Mutations in a minibinder against a bacterial PglD N-terminal domain-containing protein

An arginine near the target's C-terminus stood out at the binding site, a positive charge beside a patch of leucines and isoleucines. The target, a bacterial PglD N-terminal domain-containing protein, was paired with an 89-residue minibinder. All structures and effects described here were predicted, and none was measured.

Target sequence: MKKLVIFGGSGIGMIAASIAEDIGSHEVLGFLNDVIPEGNKIGKYKKYPVIGKTEKYLELLADQSIEFFIAYVGLQNEKETFEKIKEFKIPKERWATLIHPSAIIPKNFCSIGNGVLIAPLAQLSPDVTLNDHCILLANSFVGHDSTIDFFAHVATNGVVGANVHVGKAVHVGSNATIREKIRVGDFALIGSGSVILNDVPSNSIFIGNPGKLLRQK

Starting binder sequence: GKKFTEQQELEIRFYYDQYIEKNELNGFYSEEQPENAPFILERIAEVYENAKNGDEEAIEKAEEIIAAGMDMVDNGVDPQAKLLEILGR

Folding the sequences together gives this model.
Amino acid sequence: MKKLVIFGGSGIGMIAASIAEDIGSHEVLGFLNDVIPEGNKIGKYKKYPVIGKTEKYLELLADQSIEFFIAYVGLQNEKETFEKIKEFKIPKERWATLIHPSAIIPKNFCSIGNGVLIAPLAQLSPDVTLNDHCILLANSFVGHDSTIDFFAHVATNGVVGANVHVGKAVHVGSNATIREKIRVGDFALIGSGSVILNDVPSNSIFIGNPGKLLRQK
Amino acid sequence: GKKFTEQQELEIRFYYDQYIEKNELNGFYSEEQPENAPFILERIAEVYENAKNGDEEAIEKAEEIIAAGMDMVDNGVDPQAKLLEILGR
Repeated sequence: MKKLVIFGGSGIGMIAASIAEDIGSHEVLGFLNDVIPEGNKIGKYKKYPVIGKTEKYLELLADQSIEFFIAYVGLQNEKETFEKIKEFKIPKERWATLIHPSAIIPKNFCSIGNGVLIAPLAQLSPDVTLNDHCILLANSFVGHDSTIDFFAHVATNGVVGANVHVGKAVHVGSNATIREKIRVGDFALIGSGSVILNDVPSNSIFIGNPGKLLRQK
Repeated sequence: GKKFTEQQELEIRFYYDQYIEKNELNGFYSEEQPENAPFILERIAEVYENAKNGDEEAIEKAEEIIAAGMDMVDNGVDPQAKLLEILGR
């Protein structure tokens, strides 16, 4: 059985742990965290230890049964997190992709990268590309021929239409909808419940129905 | 006097939602101090309603809350200490 080490903490980290438990694919060893001291526990009902700070991953690489998952999304400055991921010396195949058994993925019609999380009841259409480290939360949907780029996040009940490009490190808020044939620029933030009818520039925040620019970041 | 603008209404509501989302998804606000998040959320809602009613002190606090929210979203800064200072704890 493989072992799982999660960079991060509560929230996405516990979601990742719970999916690994439901799959039965990994023994969850615990968290690497730069704030919560080693030996403390994360979780309310099922608890996992903090086993060290982030840099301890270098020691853990020696154990080939360990895979890693990044759960930093939405916690820190996304640009800083994106650059930090590039510095990790973890081989691509050691990044765990965690797909809940209730997710609906047309077999052999999609490309799914490393370090990806697909939560319960999420659904992909054919010809979808999910790049490394993207996260699809519960009941999200990605339409045909769409790309969810590196480190992008589609939150609970988020809907991505067909032929959409969701850029790197984009956050698509809970219950937001993106119309077909839209491009969402890198590092954009789409507020919860928004309905996006036009392209979204990089580094912008859009909210509302219809979606409008709140401001540039 | 100070006016509470439509843009400010949109921003404070967005940052209220962002505070909830970041707290729920990432444990952004420590489990060791769980009472702070409910206090912050309740006080932000109170400030928002009073600012809409023209209370100038509330409008000033709303401006500070918006600034803290912007720093949270743009720079990943944990807003808890600043929000507690603004909201009187």

The binder's first helix lay across the hydrophobic patch, while its third helix approached that arginine, target Arg215. Each candidate carried mutations in the binder and was compared with the baseline, the best design up to that point.

Tryptophan in place of both Phe14 and Tyr15, with glutamine in place of Lys22, was a heavy loser for predicted binding. Phe14 had rested on target Leu189, Ile205, Ile207 and Leu214, Tyr15 had hydrogen-bonded to target Arg215, and Lys22 to the backbone of target Gly74. No reliable pose emerged, so the responsible mutation was unclear.

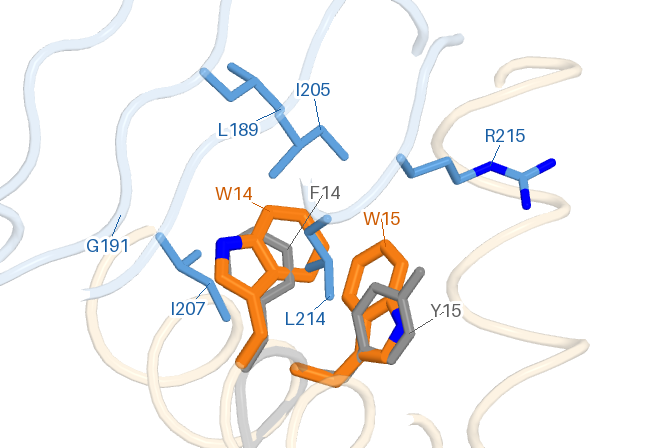
Tryptophan in place of Phe14 and Tyr15 near target Leu189, Ile207 and Arg215, with old side chains gray, new ones orange and target residues blue. Dashes in these pictures mark polar contacts in a single prediction; the text counts only contacts that most of the models share.

Binding was modelled for aspartate in place of Tyr29, which neither helped nor hurt appreciably. Neither side chain held a steady target contact from this loop position, and the baseline stayed.

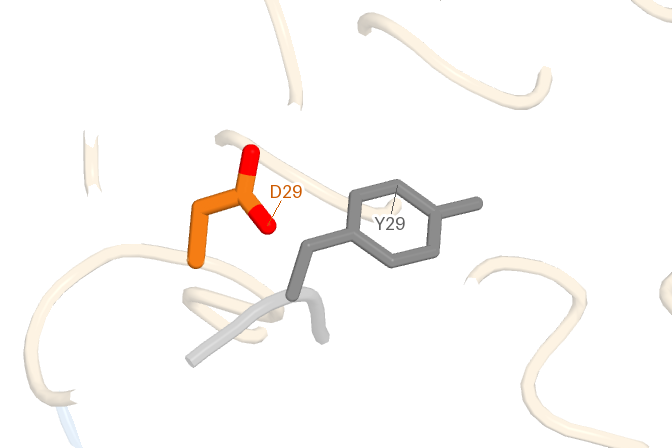
Aspartate in place of Tyr29, with no target residue close enough to draw.

The binder with valine in place of both Glu11 and Phe14, and glutamine in place of Glu21, was expected to bind far less avidly. Glu11 had lain against target Leu214, and Glu21 had hydrogen-bonded to target His171. The complex could not be modelled confidently. Valine may have been too small to cover the hydrophobic patch, although it was not tested alone.

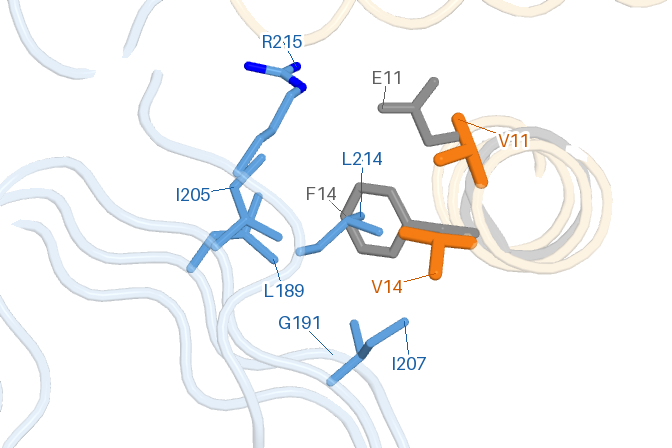
Valine in place of Phe14 and Glu11, laid onto the earlier pose near target Leu189, Ile207 and Leu214.

Glutamate in place of Leu25, with phenylalanine in place of Ala37, was a predicted winner and became the baseline. The backbone hydrogen bond of residue 25 shifted from target Ile12 to Gly11, while residue 37, in the second helix, had no steady contact before or after. These contacts did not explain the gain.

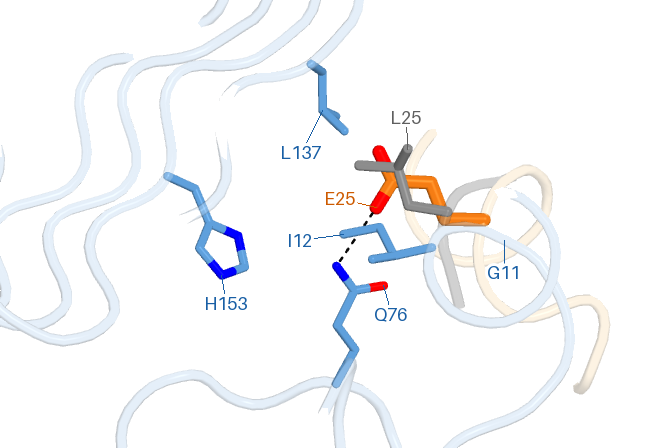
Glutamate in place of Leu25 near target Gly11, Ile12 and Leu137.

Tyrosine in place of Gln18 was evaluated next and helped predicted binding, so it was retained. Glutamine had only grazed target Leu189, whereas tyrosine also brushed target Asn77 and Glu78. A ring tipped with a hydroxyl plausibly suited this boundary between nonpolar and polar surface, though the contacts were light.

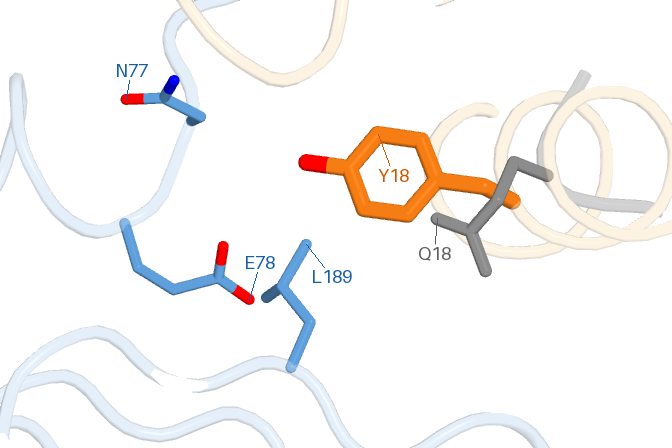
Tyrosine in place of Gln18 near target Asn77, Glu78 and Leu189.

With arginine in place of Asn26, serine in place of Asp74 and valine in place of Asp78, the binder was expected to bind less avidly. Arg26 stayed against target Tyr72 but traded a hydrogen bond to the Gln76 backbone for others nearby, and Val78 kept the contact with target Leu75. Ser74 lost the salt bridge to target Arg215, and binder Tyr15 also released that arginine. These losses possibly outweighed a new bridge to it from binder Glu11.

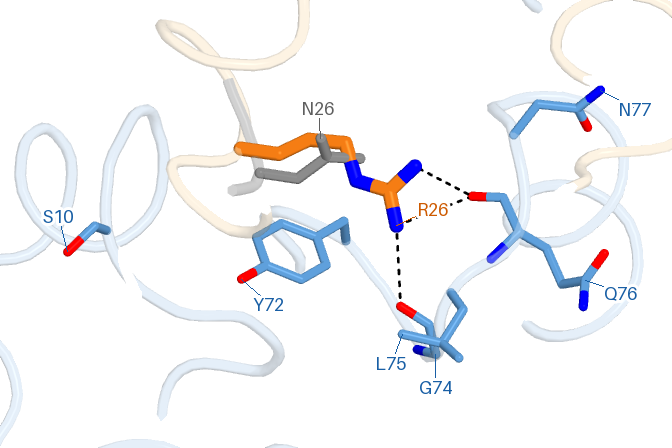
Arginine in place of Asn26 near target Tyr72, Gly74 and Gln76.

Glutamate in place of Asp74 counted as a loser for predicted binding. Despite its unchanged charge, it only skimmed target Arg215, which paired with binder Glu11 instead. The extra methylene probably put the carboxylate out of position for the original salt bridge.

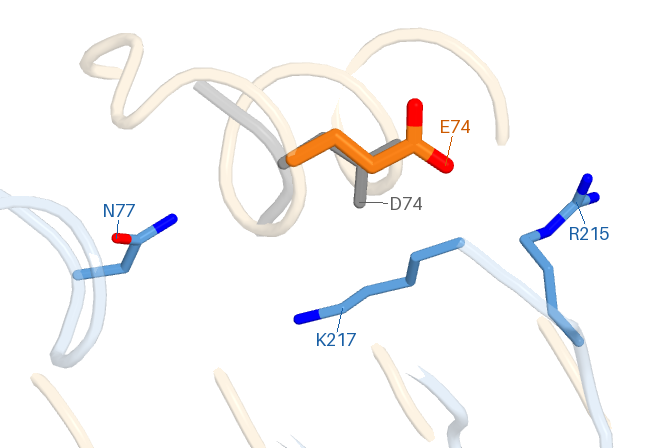
Glutamate in place of Asp74 near target Asn77, Arg215 and Lys217.

Binding was computed for tryptophan in place of Phe14 with asparagine in place of Val73, which together hurt it severely. Phe14 had covered the hydrophobic patch, and the backbone of binder Val73 had hydrogen-bonded to target Asn77. No dependable pose remained. The larger ring may have fitted poorly, but its effect was not isolated.

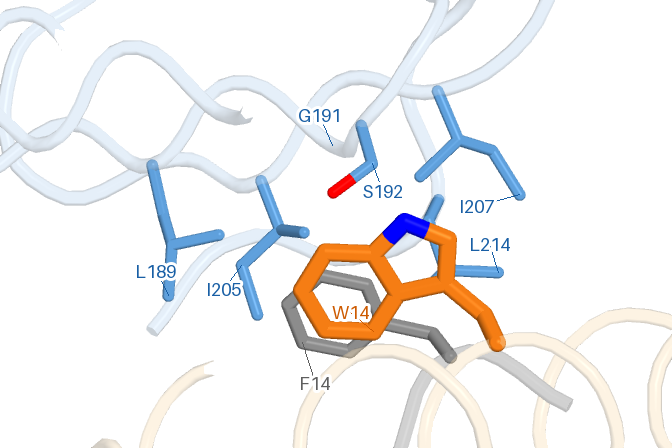
Tryptophan in place of Phe14 near target Leu189, Ile205, Ile207 and Leu214.

The binder with leucine in place of Phe28 and aspartate in place of Tyr29 was predicted to bind more avidly and became the baseline. Residue 28 moved from target Leu75 to Tyr72, and binder Tyr18 and Asn26 gained hydrogen bonds to target Gln76. Asp29 still lacked a steady contact. Its earlier neutrality pointed toward leucine as the cause, although that test had used a different baseline.

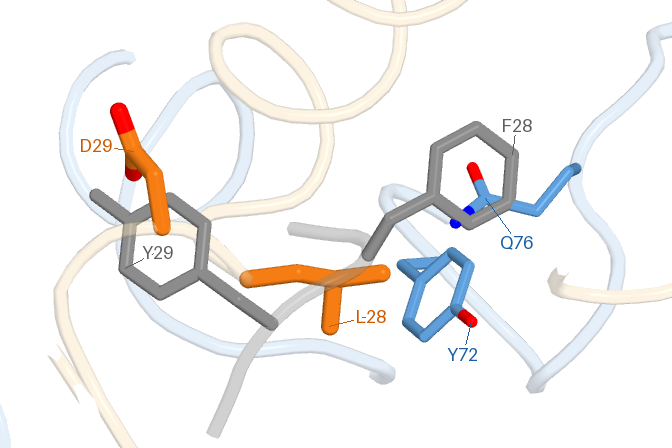
Leucine in place of Phe28 and aspartate in place of Tyr29 near target Tyr72 and Gln76, with the old binder laid onto the new pose.

Histidine in place of Phe14, arginine in place of Glu25 and aspartate in place of Ser30 made a heavy loser in the predictions. No trustworthy pose was found. Histidine brought polarity to the hydrophobic patch, and arginine put a long cation where Glu25 had nestled against target Ile12 and Leu137, so either could have contributed. Ser30 had hardly reached target Ser10.

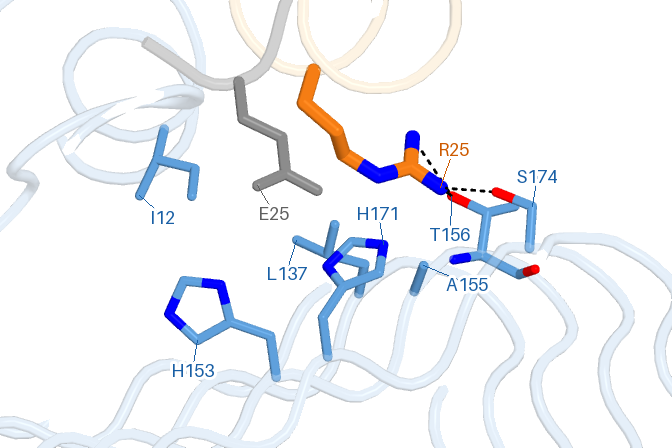
Arginine in place of Glu25 near target Ile12, Leu137 and His171.

Asparagine in place of Met70 with alanine in place of Asp74 was assessed and greatly hurt predicted binding. Asn70 kept methionine's contact with target Arg215 and added a hydrogen bond, but the salt bridge from residue 74 and the hydrogen bond from binder Tyr15 disappeared. A neutral amide apparently could not compensate.

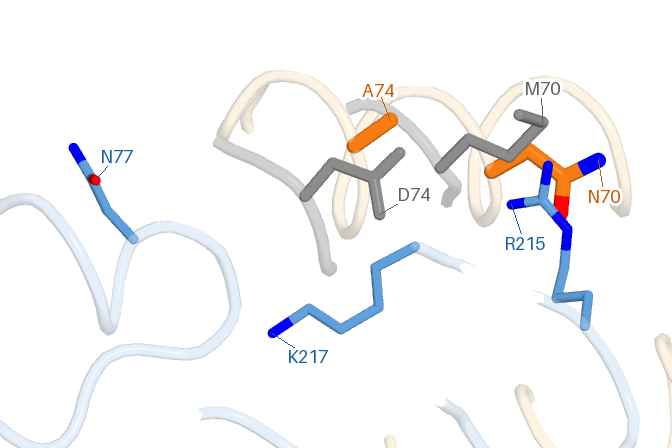
Alanine in place of Asp74 and asparagine in place of Met70 near target Asn77, Arg215 and Lys217.

The binder with tyrosine in place of Glu25 was expected to bind much less avidly. The ring kept the contacts with target Ile12 and Leu137 and reached target Val73 and His171 too. However, binder Tyr18 lost its hydrogen bond to target Gln76, and binder Leu28 left target Tyr72. The added bulk may have displaced neighbouring parts of the interface.

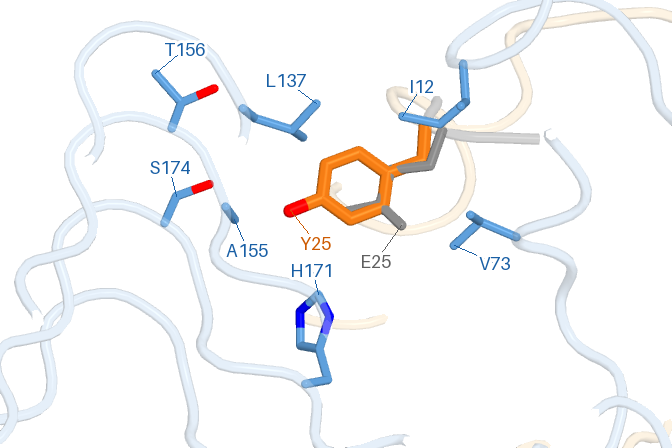
Tyrosine in place of Glu25 near target Ile12, Val73, Leu137 and His171.

Glutamine in place of Phe14, with serine in place of Val73, was judged a heavy loser for predicted binding. Both original side chains had touched target Leu189, and the polar replacements yielded no credible pose. Loss of nonpolar cover was a likely reason.

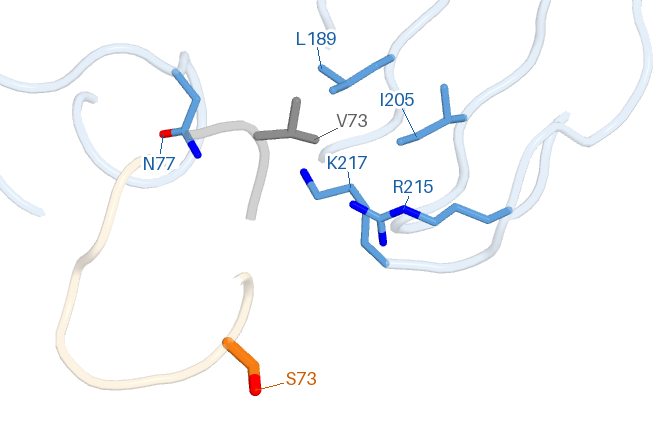
Serine in place of binder Val73, laid onto the earlier pose near target Asn77, Leu189 and Lys217.

Binding was modelled for leucine in place of Glu31 with histidine in place of Asp78, which left it about level, and the baseline stayed. Leu31 gave up glutamate's hydrogen bonds to target Ser10 and its packing on target Ile36 and Ile42. Binder Asp29 took over at Ser10 and His78 gained a hydrogen bond to target Gln76, perhaps balancing the losses.

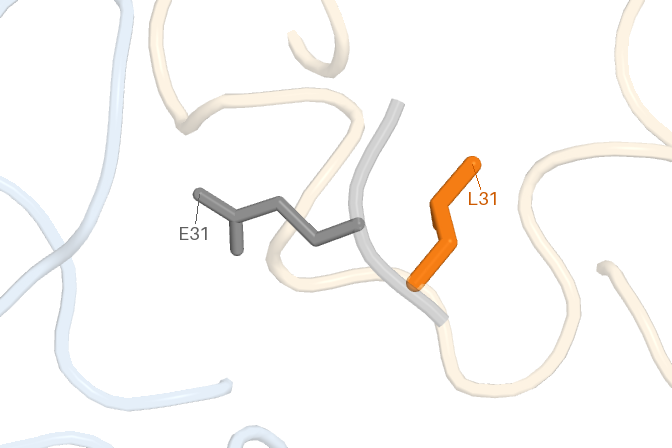
Leucine in place of Glu31, with the old binder laid onto the new pose and no target residue close enough to draw.

With glutamine in place of Glu25, arginine in place of Glu31 and alanine in place of Val73, the binder was predicted to bind more avidly, and all three mutations were carried forward. Gln25 preserved the contacts with target Ile12 and Leu137 while removing a negative charge near target Glu78, which binder Lys22 now touched. Arg31 left target Ser10 to binder Asp29. Ala73 lost contact with target Leu189 but added a backbone hydrogen bond to target Lys217. Relief of charge repulsion was plausible, but no mutation could be credited individually.

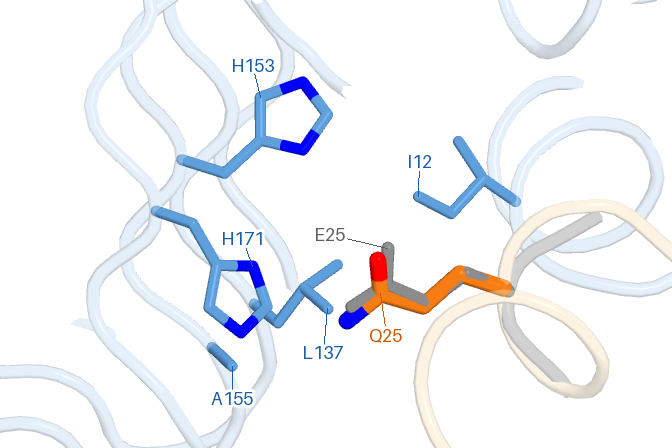
Glutamine in place of Glu25 near target Ile12, Leu137 and His153.

Isoleucine in place of Gln25 was a heavy loser for predicted binding. It held on to target Ile12 but not Leu137, while binder Asn26 lost its hydrogen bond to target Gln76 and binder Asp29 left target Gly9 and Ile42. Branching close to the backbone may have suited this spot poorly.

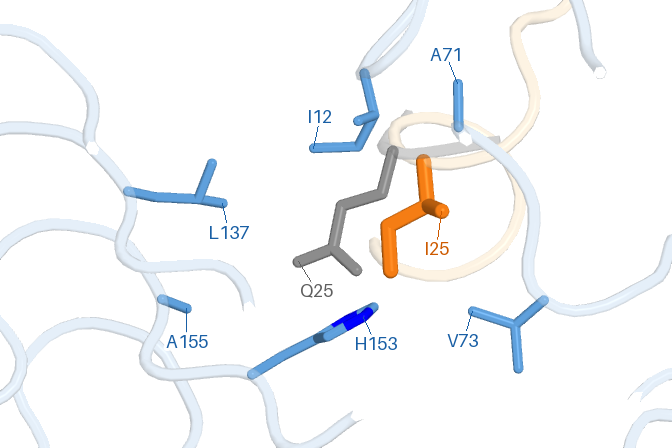
Isoleucine in place of Gln25 near target Ile12, Val73 and Leu137.

The best design overall was therefore the candidate that introduced Gln25, Arg31 and Ala73 while inheriting Tyr18, Leu28, Asp29 and Phe37. It had a confidently modelled interface and was predicted to bind far better than the starting binder.

Final binder sequence: GKKFTEQQELEIRFYYDYYIEKNEQNGLDSREQPENFPFILERIAEVYENAKNGDEEAIEKAEEIIAAGMDMADNGVDPQAKLLEILGR

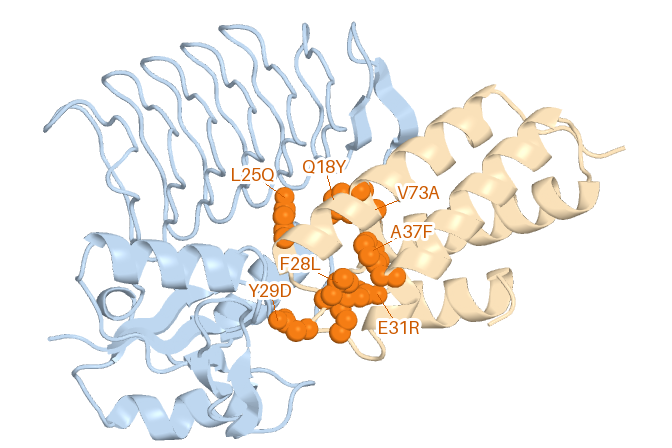
The final complex, with the target pale blue, the binder pale orange and side chains that differ from the start as orange spheres.

The predictions favored phenylalanine at binder position 14, covering target Leu189, Ile205, Ile207 and Leu214. Every candidate that replaced it lost a reliable pose, although each carried other mutations. At target Arg215 they favored the short acid Asp74, supported by Tyr15 and Met70. Tyrosine suited position 18, where it finally packed on target His171 and Leu189 and hydrogen-bonded to target Glu78. Position 25 appeared to prefer an unbranched, polar side chain of moderate length, such as glutamine, against target Ile12 and Leu137. Polar contacts from binder Glu21, Lys22, Asn26 and Asp29 reached target His171, Glu78, Gln76 and Ser10, respectively, while position 31 tolerated varied chemistry. The predictions argued against replacing Phe14, lengthening or neutralizing Asp74, and placing a bulky ring or a beta-branched side chain at position 25.